# Ranking antibody variants against CB076 protein

Target, CB076 protein from Eutheria: MAAKEVTITVRLIRSFEHRNFKPVVYHGINLDQTVKEFIVFLKQDVLLRTNLPPPLRNYKYDKLKIIHQAHKAKTNELVLSLEDDDRLLLKEDSTLRAAGIANETEIAFFCEEDYKKYKANPISSW

Starting antibody Fv, with VH and VL each numbered sequentially: VH: QVQLVQSGAEVKKPGASVKVSCKASGYAFTALLINWMRQAPGQGLEWMGWILANPRRTKYADKFQGRVTFTLDTSISTAYMELSRLRSDDTAVYYCARPDETTLIIAYWGQGTLVTVSS VL: DVVMTQSPLSLPVTLGQPASISCRSSQSVTESDGLTPLHWYLQKPGQSPQLLIYKASNRASGVPDRFSGSGSGTDFTLKISRVEAEDVGVYYCMQDLEPRGTFGQGTKLEIK

Computed backbone of the complex, before any changes:
């Protein structure tokens, strides 16, 4: 049971185009909870973080995707890789463990609608 | 449906402690905050703080910092608020409350627990 | 802390007539992205508070459409288009801008 709790990093992505994001580290995450439960937790927790600027805090995050899974998915120049959605997008009915989350995994938390728009036309404004 | 059932009324003397329980039912206990509020007789509502179960985090209103402790027992879906060093102005109805999982706005309240502090 | 000030504090109303309750905050509760975490609760006699309006203007589930909320920045209004006997109680506005919620002092609505 103790091995079920891990540390992960959640990258809050406000804008893919403008590369507006911030990482948040979470300790003691139980891998046997569902992705749906975890999304609800993250939405609630992010709203409570007074050190986040309001645009990041209040944004409509609703989807999770793995950024780095034991060195399998590597992204060199993007806020989030646009590849492998079938494998790396977390399905709500899965547990975090079944979805491939482990200790030190980094996951992106973002708005699905904005991701789809960006994926269709991936222009970055630096 | 979602219900929060609180422990019964208590009468305490100044200097004592009280522990109020709040049992949740109707869906997953651990994903959302449990908020605690109180309401002195004839007065308005006062926020005391919140607890989040997993990972465990707490926030206490400054007025109560050092006197109040929030705890959880996830195996029986129960939250607890313990207030120590009671004073007569701690006489109030104490409420637990929880957000709706869709809107994240506090929507479900316990029935309240009257704590009377008298010498 | 954000201080929430309600007016009136006592509101006698004739059945079937409209009612209006004002809530003012000591600082803007509308954030730079337009989000307005201002909520309204009704506490009926002998009951726990119940959510009526969230985020200034959205009715909570099961709340009759005679209730409406409006406002932004520092000034907010709850309106009841036709007061019914079941509407008696104390109405509270609450801001939730920071995770330190604050309530107005309450408006007691009574049937005269």
């Amino acid at each position: 049971m103790a091995a079920k709790e891990v540390t992960i990093t959640v990258r809050l992505i406000r804008s893919f185009e403008h590369r507006n994001f911030k990482p948040v580290v979470y300790h003691g995450i139980n891998l046997d909870q569902t992705v749906k439960e975890f999304i609800v937790f993250l939405k609630q927790d992010v709203l409570l973080r007074t050190n986040l600027p309001p645009p990041l805090r209040n944004y409509k995050y609703d989807k999770l995707k793995i950024i780095h899974q034991a060195h399998k998915a590597k992204t060199n120049e993007l806020v989030l890789s646009l590849e492998d959605d079938d494998r790396l997008l977390l399905k709500e009915d899965s547990t975090l463990r079944a979805a491939g989350i482990a200790n030190e995994t980094e996951i992106a938390f973002f708005c699905e609608e904005d991701y789809k728009k960006y994926k269709a036309n991936p222009i970055s404004s630096w | 449906q979602v219900q929060l059932v609180q422990s019964g009324a208590e009468v305490k003397k100044p200097g004592a402690s009280v522990k109020v329980s709040c049992k949740a039912s109707g869906y997953a206990f651990t994903a959302l905050l449990i908020n605690w509020m109180r309401q002195a007789p004839g007065q308005g509502l006062e926020w005391m703080g919140w607890i989040l179960a997993n990972p465990r985090r707490t926030k206490y209103a400054d007025k109560f910092q050092g006197r109040v402790t929030f705890t959880l027992d996830t195996s029986i879906s129960t939250a607890y608020m313990e207030l120590s060093r009671l004073r007569s102005d701690d006489t109030a109805v104490y409420y637990c409350a929880r957000p709706d999982e869709t809107t994240l706005i506090i929507a479900y309240w316990g029935q309240g627990t009257l704590v009377t502090v008298s010498s | 802390d954000v201080v929430m000030t309600q007016s009136p504090l006592s509101l006698p109303v004739t059945l079937g007539q409209p009612a209006s309750i004002s809530c003012r905050s000591s600082q803007s509760v509308t954030e730079s992205d337009g989000l307005t975490p201002l909520h309204w609760y009704l506490q009926k006699p002998g009951q726990s508070p119940q959510l009526l309006i969230y985020k200034a203007s959205n009715r909570a589930s099961g709340v009759p459409d005679r209730f409406s909320g409006s406002g932004s920045g520092t000034d907010f209004t709850l309106k009841i288009s036709r007061v019914e006997a079941e509407d008696v109680g104390v109405y509270y506005c609450m801001q939730d801008l920071e995770p330190r919620g604050t309530f107005g002092q309450g408006t007691k609505l009574e049937i005269k």

All structures and binding effects described here were computed, and none was measured.

## 1. VH serine 32 position's counterpart: VL Ser32

Changing VL serine 32 to lysine was strongly disfavored by the calculation relative to the starting design. This CDR-L1 serine had only grazed target Pro54 and Pro55, and the variant could not be placed reliably on the target. A long, charged side chain may have fitted poorly beside the nonpolar proline rings.

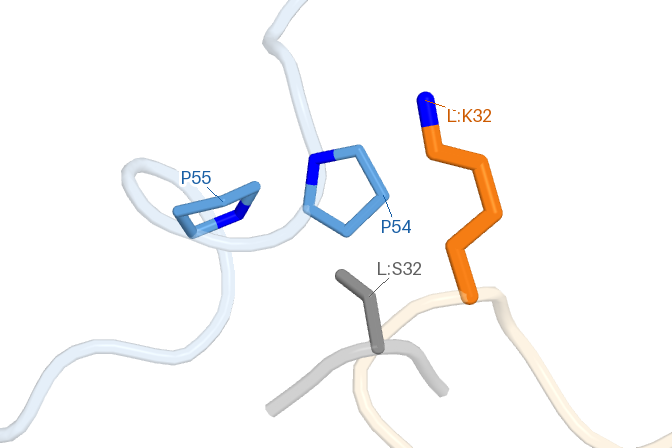
VL serine 32 (gray) to lysine (orange), with target Pro54 and Pro55 in blue. Dashes in these pictures mark polar contacts in a single prediction; the discussion ignores those that don't recur across predictions.

## 2. VH Arg57

The calculation heavily disfavored VH arginine 57 to asparagine. In the starting design, this CDR-H2 arginine formed a salt bridge with target Asp45, despite lying near the positive target Arg49. The variant had no dependable binding geometry. Asparagine is shorter and neutral, so losing the bridge probably outweighed any relief from repulsion.

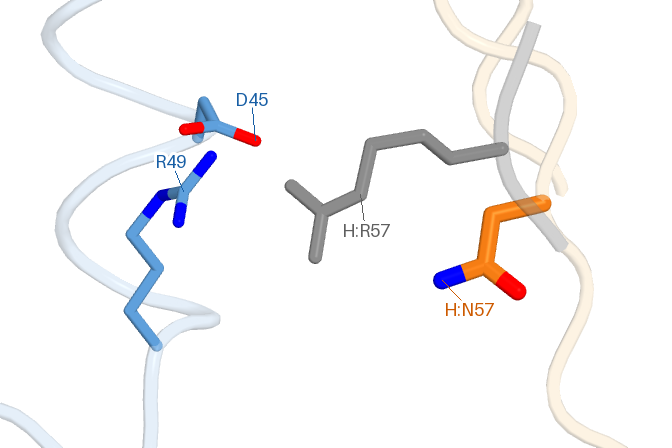
VH arginine 57 to asparagine, with target Asp45 and Arg49.

## 3. VH Leu104

VH leucine 104 to threonine, in CDR-H3, was disfavored by a wide margin against the start. The leucine had rested on target Lys43 and Leu47, whereas the variant's placement was uncertain. Being smaller and more polar, threonine presumably covered less of the surface offered by the target leucine and the lysine's hydrocarbon stem.

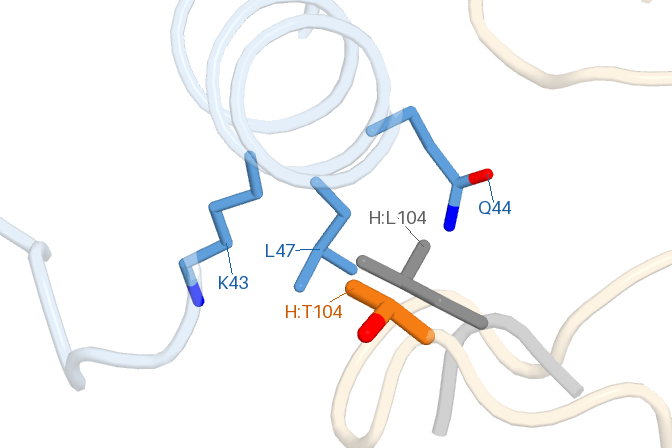
VH leucine 104 to threonine, with target Lys43, Gln44 and Leu47.

## 4. VH Arg57

Compared with the starting design, VH arginine 57 to histidine was strongly disfavored. No trustworthy model of the complex emerged. Histidine lacks arginine's reach and is mostly uncharged at neutral pH, which likely made it a poor partner for target Asp45.

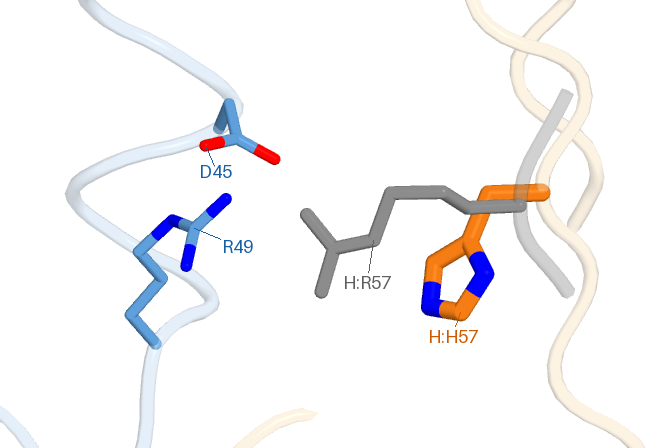
VH arginine 57 to histidine, with target Asp45 and Arg49.

## 5. VH Leu104

The calculation sharply disfavored VH leucine 104 to histidine, leaving the start as the best design so far. The variant could not be positioned with confidence. Histidine offered more bulk than threonine, so the two results together suggested that target Lys43 and Leu47 called for leucine's nonpolar character or shape.

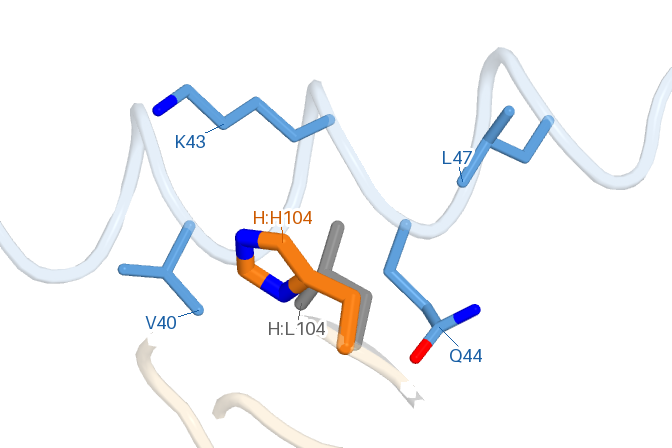
VH leucine 104 to histidine, overlaid on the earlier design's pose, with target Val40, Lys43, Gln44 and Leu47.

## 6. VL Pro99

VL proline 99 to alanine, in CDR-L3, was favored by the calculation and became the best design so far. Proline had lain against target Leu48 and Thr50, while alanine only brushed Leu48. Elsewhere, VL Asp33 gained packing against target Pro54. The reduced local contact did not explain the improvement, although removing proline's backbone constraint may have let the loops settle differently.

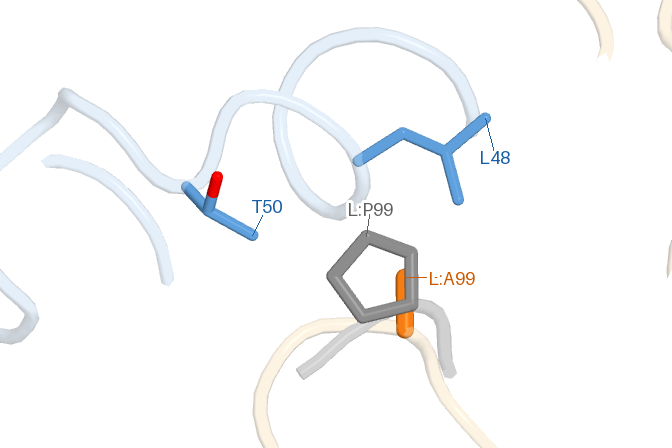
VL proline 99 to alanine, with target Leu48 and Thr50.

## 7. VH Arg57

With VL Ala99 in place, VH arginine 57 to aspartate was heavily disfavored. In the best design so far, the arginine paired with target Asp45, packed against target Leu48 and hydrogen-bonded to that leucine's backbone. The variant gave no reliable pose. Aspartate might have complemented target Arg49, but it probably fell short of the arginine's contacts and repelled Asp45.

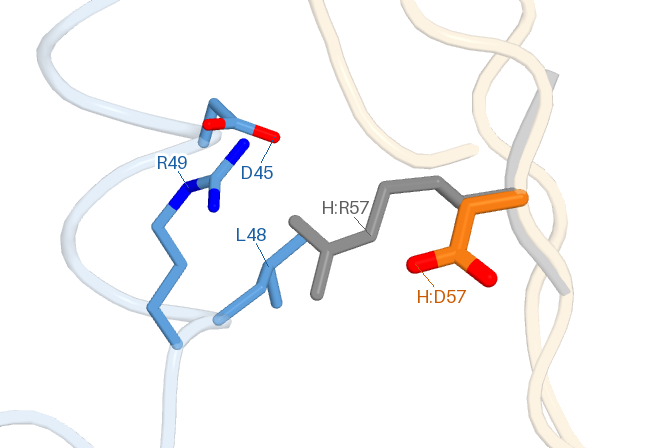
VH arginine 57 to aspartate, overlaid on the earlier design's pose, with target Asp45, Leu48 and Arg49.

## 8. VH Leu33

The calculation favored VH leucine 33 to alanine, in CDR-H1, and the substitution was carried forward with VL Ala99. Leucine had touched target Gln44 and Leu48. Alanine gave up Leu48 but stayed against Gln44 and hydrogen-bonded to it through its own backbone.

Other contacts appeared as well: VH Leu52 met target Gln44, VL Asp33 packed against target Asn58, and VL Glu98 formed a salt bridge with target Arg57. The smaller side chain plausibly allowed the target helix to sit closer to the antibody.

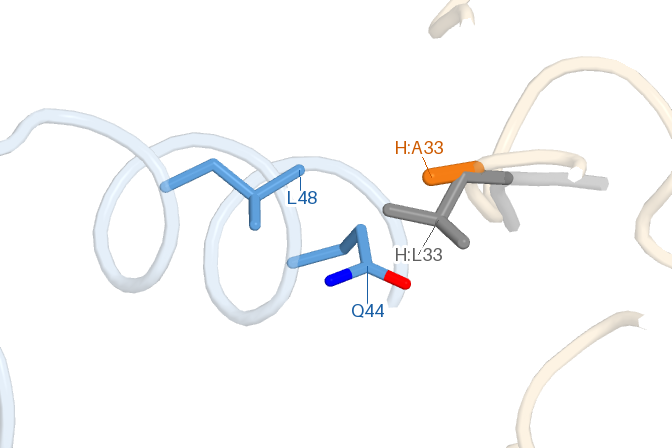
VH leucine 33 to alanine, with target Gln44 and Leu48.

## 9. VH Asn54 and VL Leu35

Together, VH asparagine 54 to glycine and VL leucine 35 to valine were favored, and both joined the best design so far. In CDR-H2, the asparagine had skimmed target Glu5, Gly28, Ile29 and Phe41, whereas glycine kept only a faint contact with Phe41. In CDR-L1, valine lay against target Asn58 just as leucine had.

Glycine may have eased the turn before VH Pro55. The contacts offered no clear explanation, however, and neither substitution was tested alone.

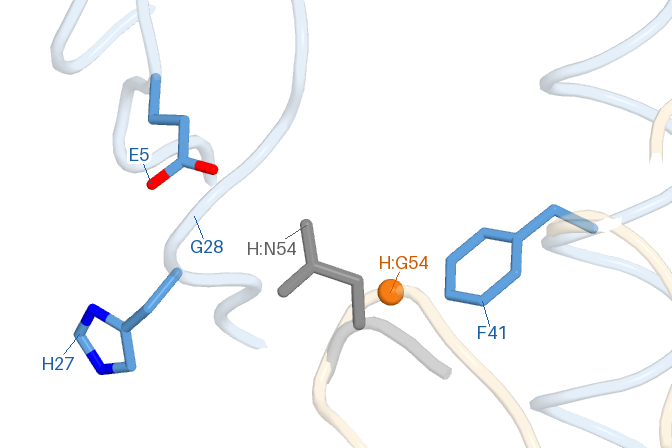
VH asparagine 54 to glycine, with target Glu5, His27, Gly28 and Phe41.

## 10. VH Leu32

The calculation was essentially indifferent to VH leucine 32 to threonine, which was not kept. This CDR-H1 leucine had contacted target Val40 and Gln44. Threonine retained only Gln44, and neighboring VH Ala31 lost its packing against target Phe41. The interface apparently tolerated some loss of contact here.

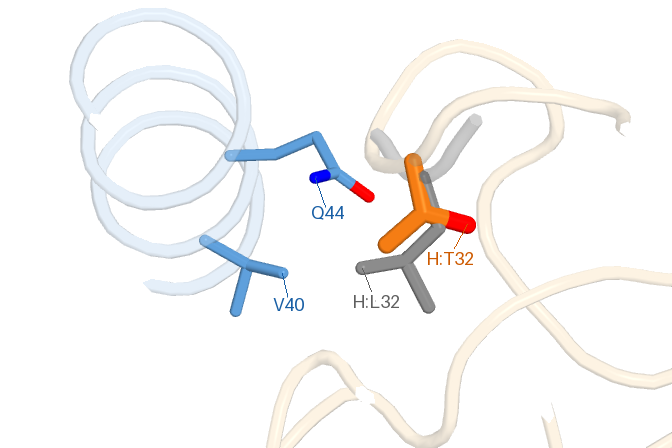
VH leucine 32 to threonine, with target Val40 and Gln44.

## 11. VH Tyr27 and VH Leu32

A variant combining VH tyrosine 27 to glutamine with VH leucine 32 to glutamine was strongly disfavored and set aside. Neither residue at position 27 of CDR-H1 touched the target consistently. VH Gln32 kept the contact with target Val40 but not with Gln44. The backbone hydrogen bond from VH Ala33 to target Gln44 disappeared, as did the salt bridge between VL Glu98 and target Arg57, although VH Arg57 gained a hydrogen bond to the backbone of target Leu48.

The penalty may have come from disturbing the contacts around Gln44 or from removing a tyrosine that supported the loop. The paired substitutions left that question open.

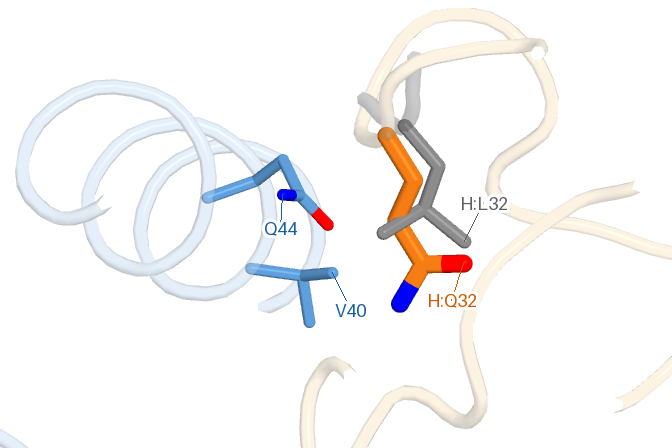
VH leucine 32 to glutamine, with target Val40 and Gln44.

## 12. VH Thr58

VH threonine 58 to isoleucine was neither favored nor disfavored, and the threonine stayed. Neither side chain at this CDR-H2 position made lasting contact with the target, which probably accounted for the tolerance. VH Pro55 gained packing against target Ile29, and VH Arg57 a hydrogen bond to the backbone of target Leu48, without evident benefit.

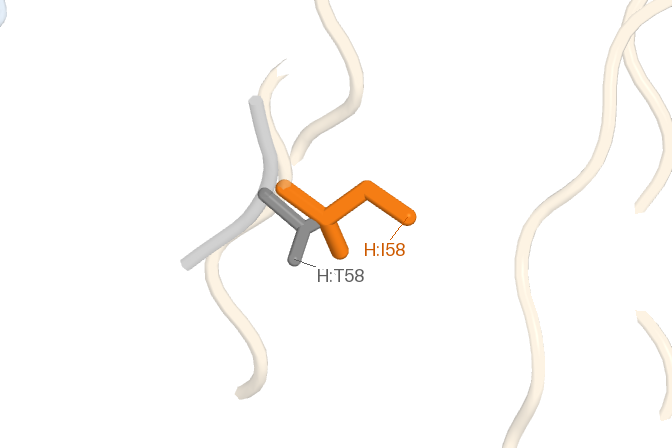
VH threonine 58 to isoleucine, with no target residue near enough to be drawn.

## 13. VH Leu52

Against the best design so far, VH leucine 52 to arginine was disfavored by a large margin. The CDR-H2 leucine had nestled against target Phe41, Gln44 and Asp45. Arginine kept Phe41 and formed a salt bridge with Asp45, but gave up Gln44. Packing was also lost between VH Ala28 and target Glu37 and between VH Ala33 and target Gln44, and VH Arg57 no longer hydrogen-bonded to the Asp45 backbone.

The longer side chain may have crowded an aspartate already served by VH Arg57, so that the new bridge cost more in fit than it supplied.

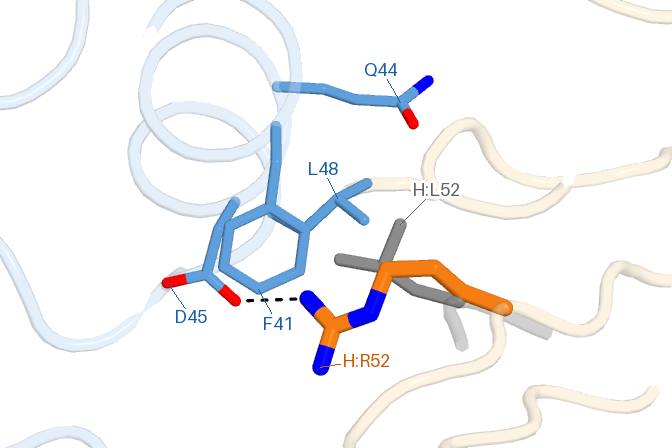
VH leucine 52 to arginine, with target Phe41, Gln44, Asp45 and Leu48.

## 14. VH Thr30 and VH Trp50

The calculation strongly disfavored VH threonine 30 to valine combined with VH tryptophan 50 to leucine, and neither was retained. In CDR-H1, a glancing contact with target Phe41 gave way to valine packing against target Glu37. In CDR-H2, tryptophan had covered target Leu48, while leucine made no persistent contact. VH Ala28 also lost target Glu37, VH Leu32 lost target Gln44, and VH Arg57 lost its hydrogen bond to the backbone of target Asp45.

Removing the broad indole ring from Leu48 was a plausible cause, though no variant isolated it.

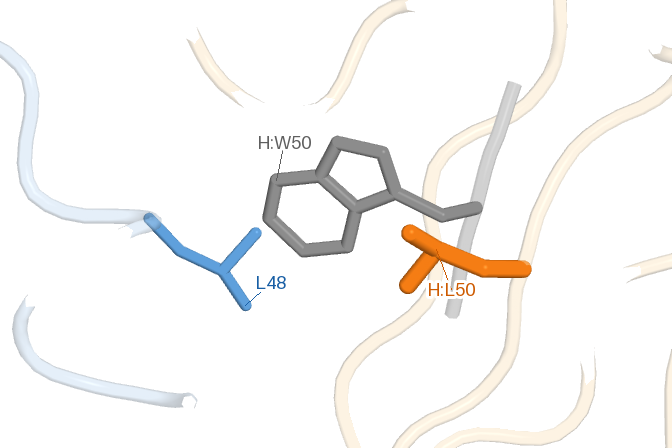
VH tryptophan 50 to leucine, with target Leu48.

## 15. VH Ala28

VH alanine 28 to phenylalanine, in CDR-H1, was roughly neutral in the calculation and was not adopted. Both residues lay against target Glu37, and the variant added a hydrogen bond from VH Arg57 to the backbone of target Leu48. An aromatic ring presumably had little to gain beside a charged glutamate.

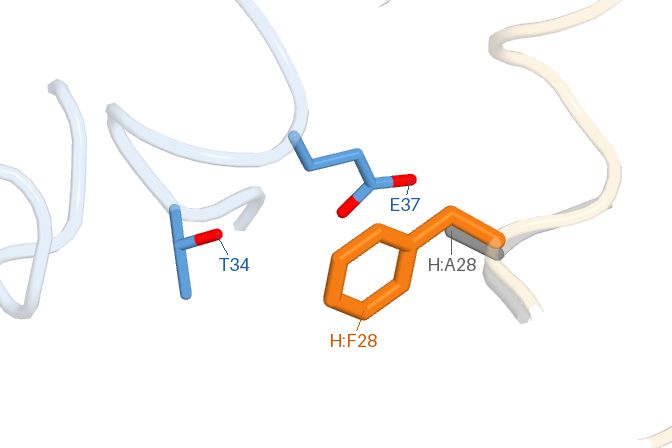
VH alanine 28 to phenylalanine, with target Thr34 and Glu37.

## The final design and the target's preferences

Variant 9 was the best overall, strongly favored over the start and with a confidently predicted interface. It carried VH leucine 33 to alanine, VH asparagine 54 to glycine, VL leucine 35 to valine and VL proline 99 to alanine.

Final design: VH: QVQLVQSGAEVKKPGASVKVSCKASGYAFTALAINWMRQAPGQGLEWMGWILAGPRRTKYADKFQGRVTFTLDTSISTAYMELSRLRSDDTAVYYCARPDETTLIIAYWGQGTLVTVSS VL: DVVMTQSPLSLPVTLGQPASISCRSSQSVTESDGVTPLHWYLQKPGQSPQLLIYKASNRASGVPDRFSGSGSGTDFTLKISRVEAEDVGVYYCMQDLEARGTFGQGTKLEIK

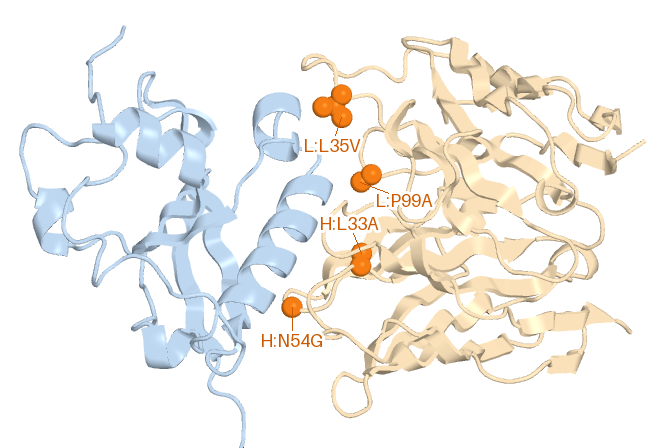
The final complex, with the target pale blue, the antibody pale orange and side chains that differ from the start as orange spheres.

The predictions favored a largely nonpolar VH surface along the target helix from Glu37 to Leu48. VH Leu104 covered target Lys43 and Leu47, VH Leu52 fitted against target Phe41, Gln44 and Asp45, and the aromatic VH Trp50 met target Leu48. Beside them, VH Arg57 supplied a long, positive side chain for target Asp45. A small residue was preferred at VH 33, where the backbone bonded to target Gln44. Smaller residues were also favored at VL 99 and, as a pair, at VH 54 and VL 35.

On the VL side, the modelled interface used acidic residues, although none was varied. VL Glu31 and Glu98 paired with target Arg57, and VL Glu31 and Asp33 hydrogen-bonded to target Asn58.

The predictions argued against polar replacements at VH 104, shorter neutral or acidic ones at VH 57, and long, positive side chains at VH 52 or VL 32. Extra hydrophobic bulk at VH 28 or VH 58 brought no computed advantage.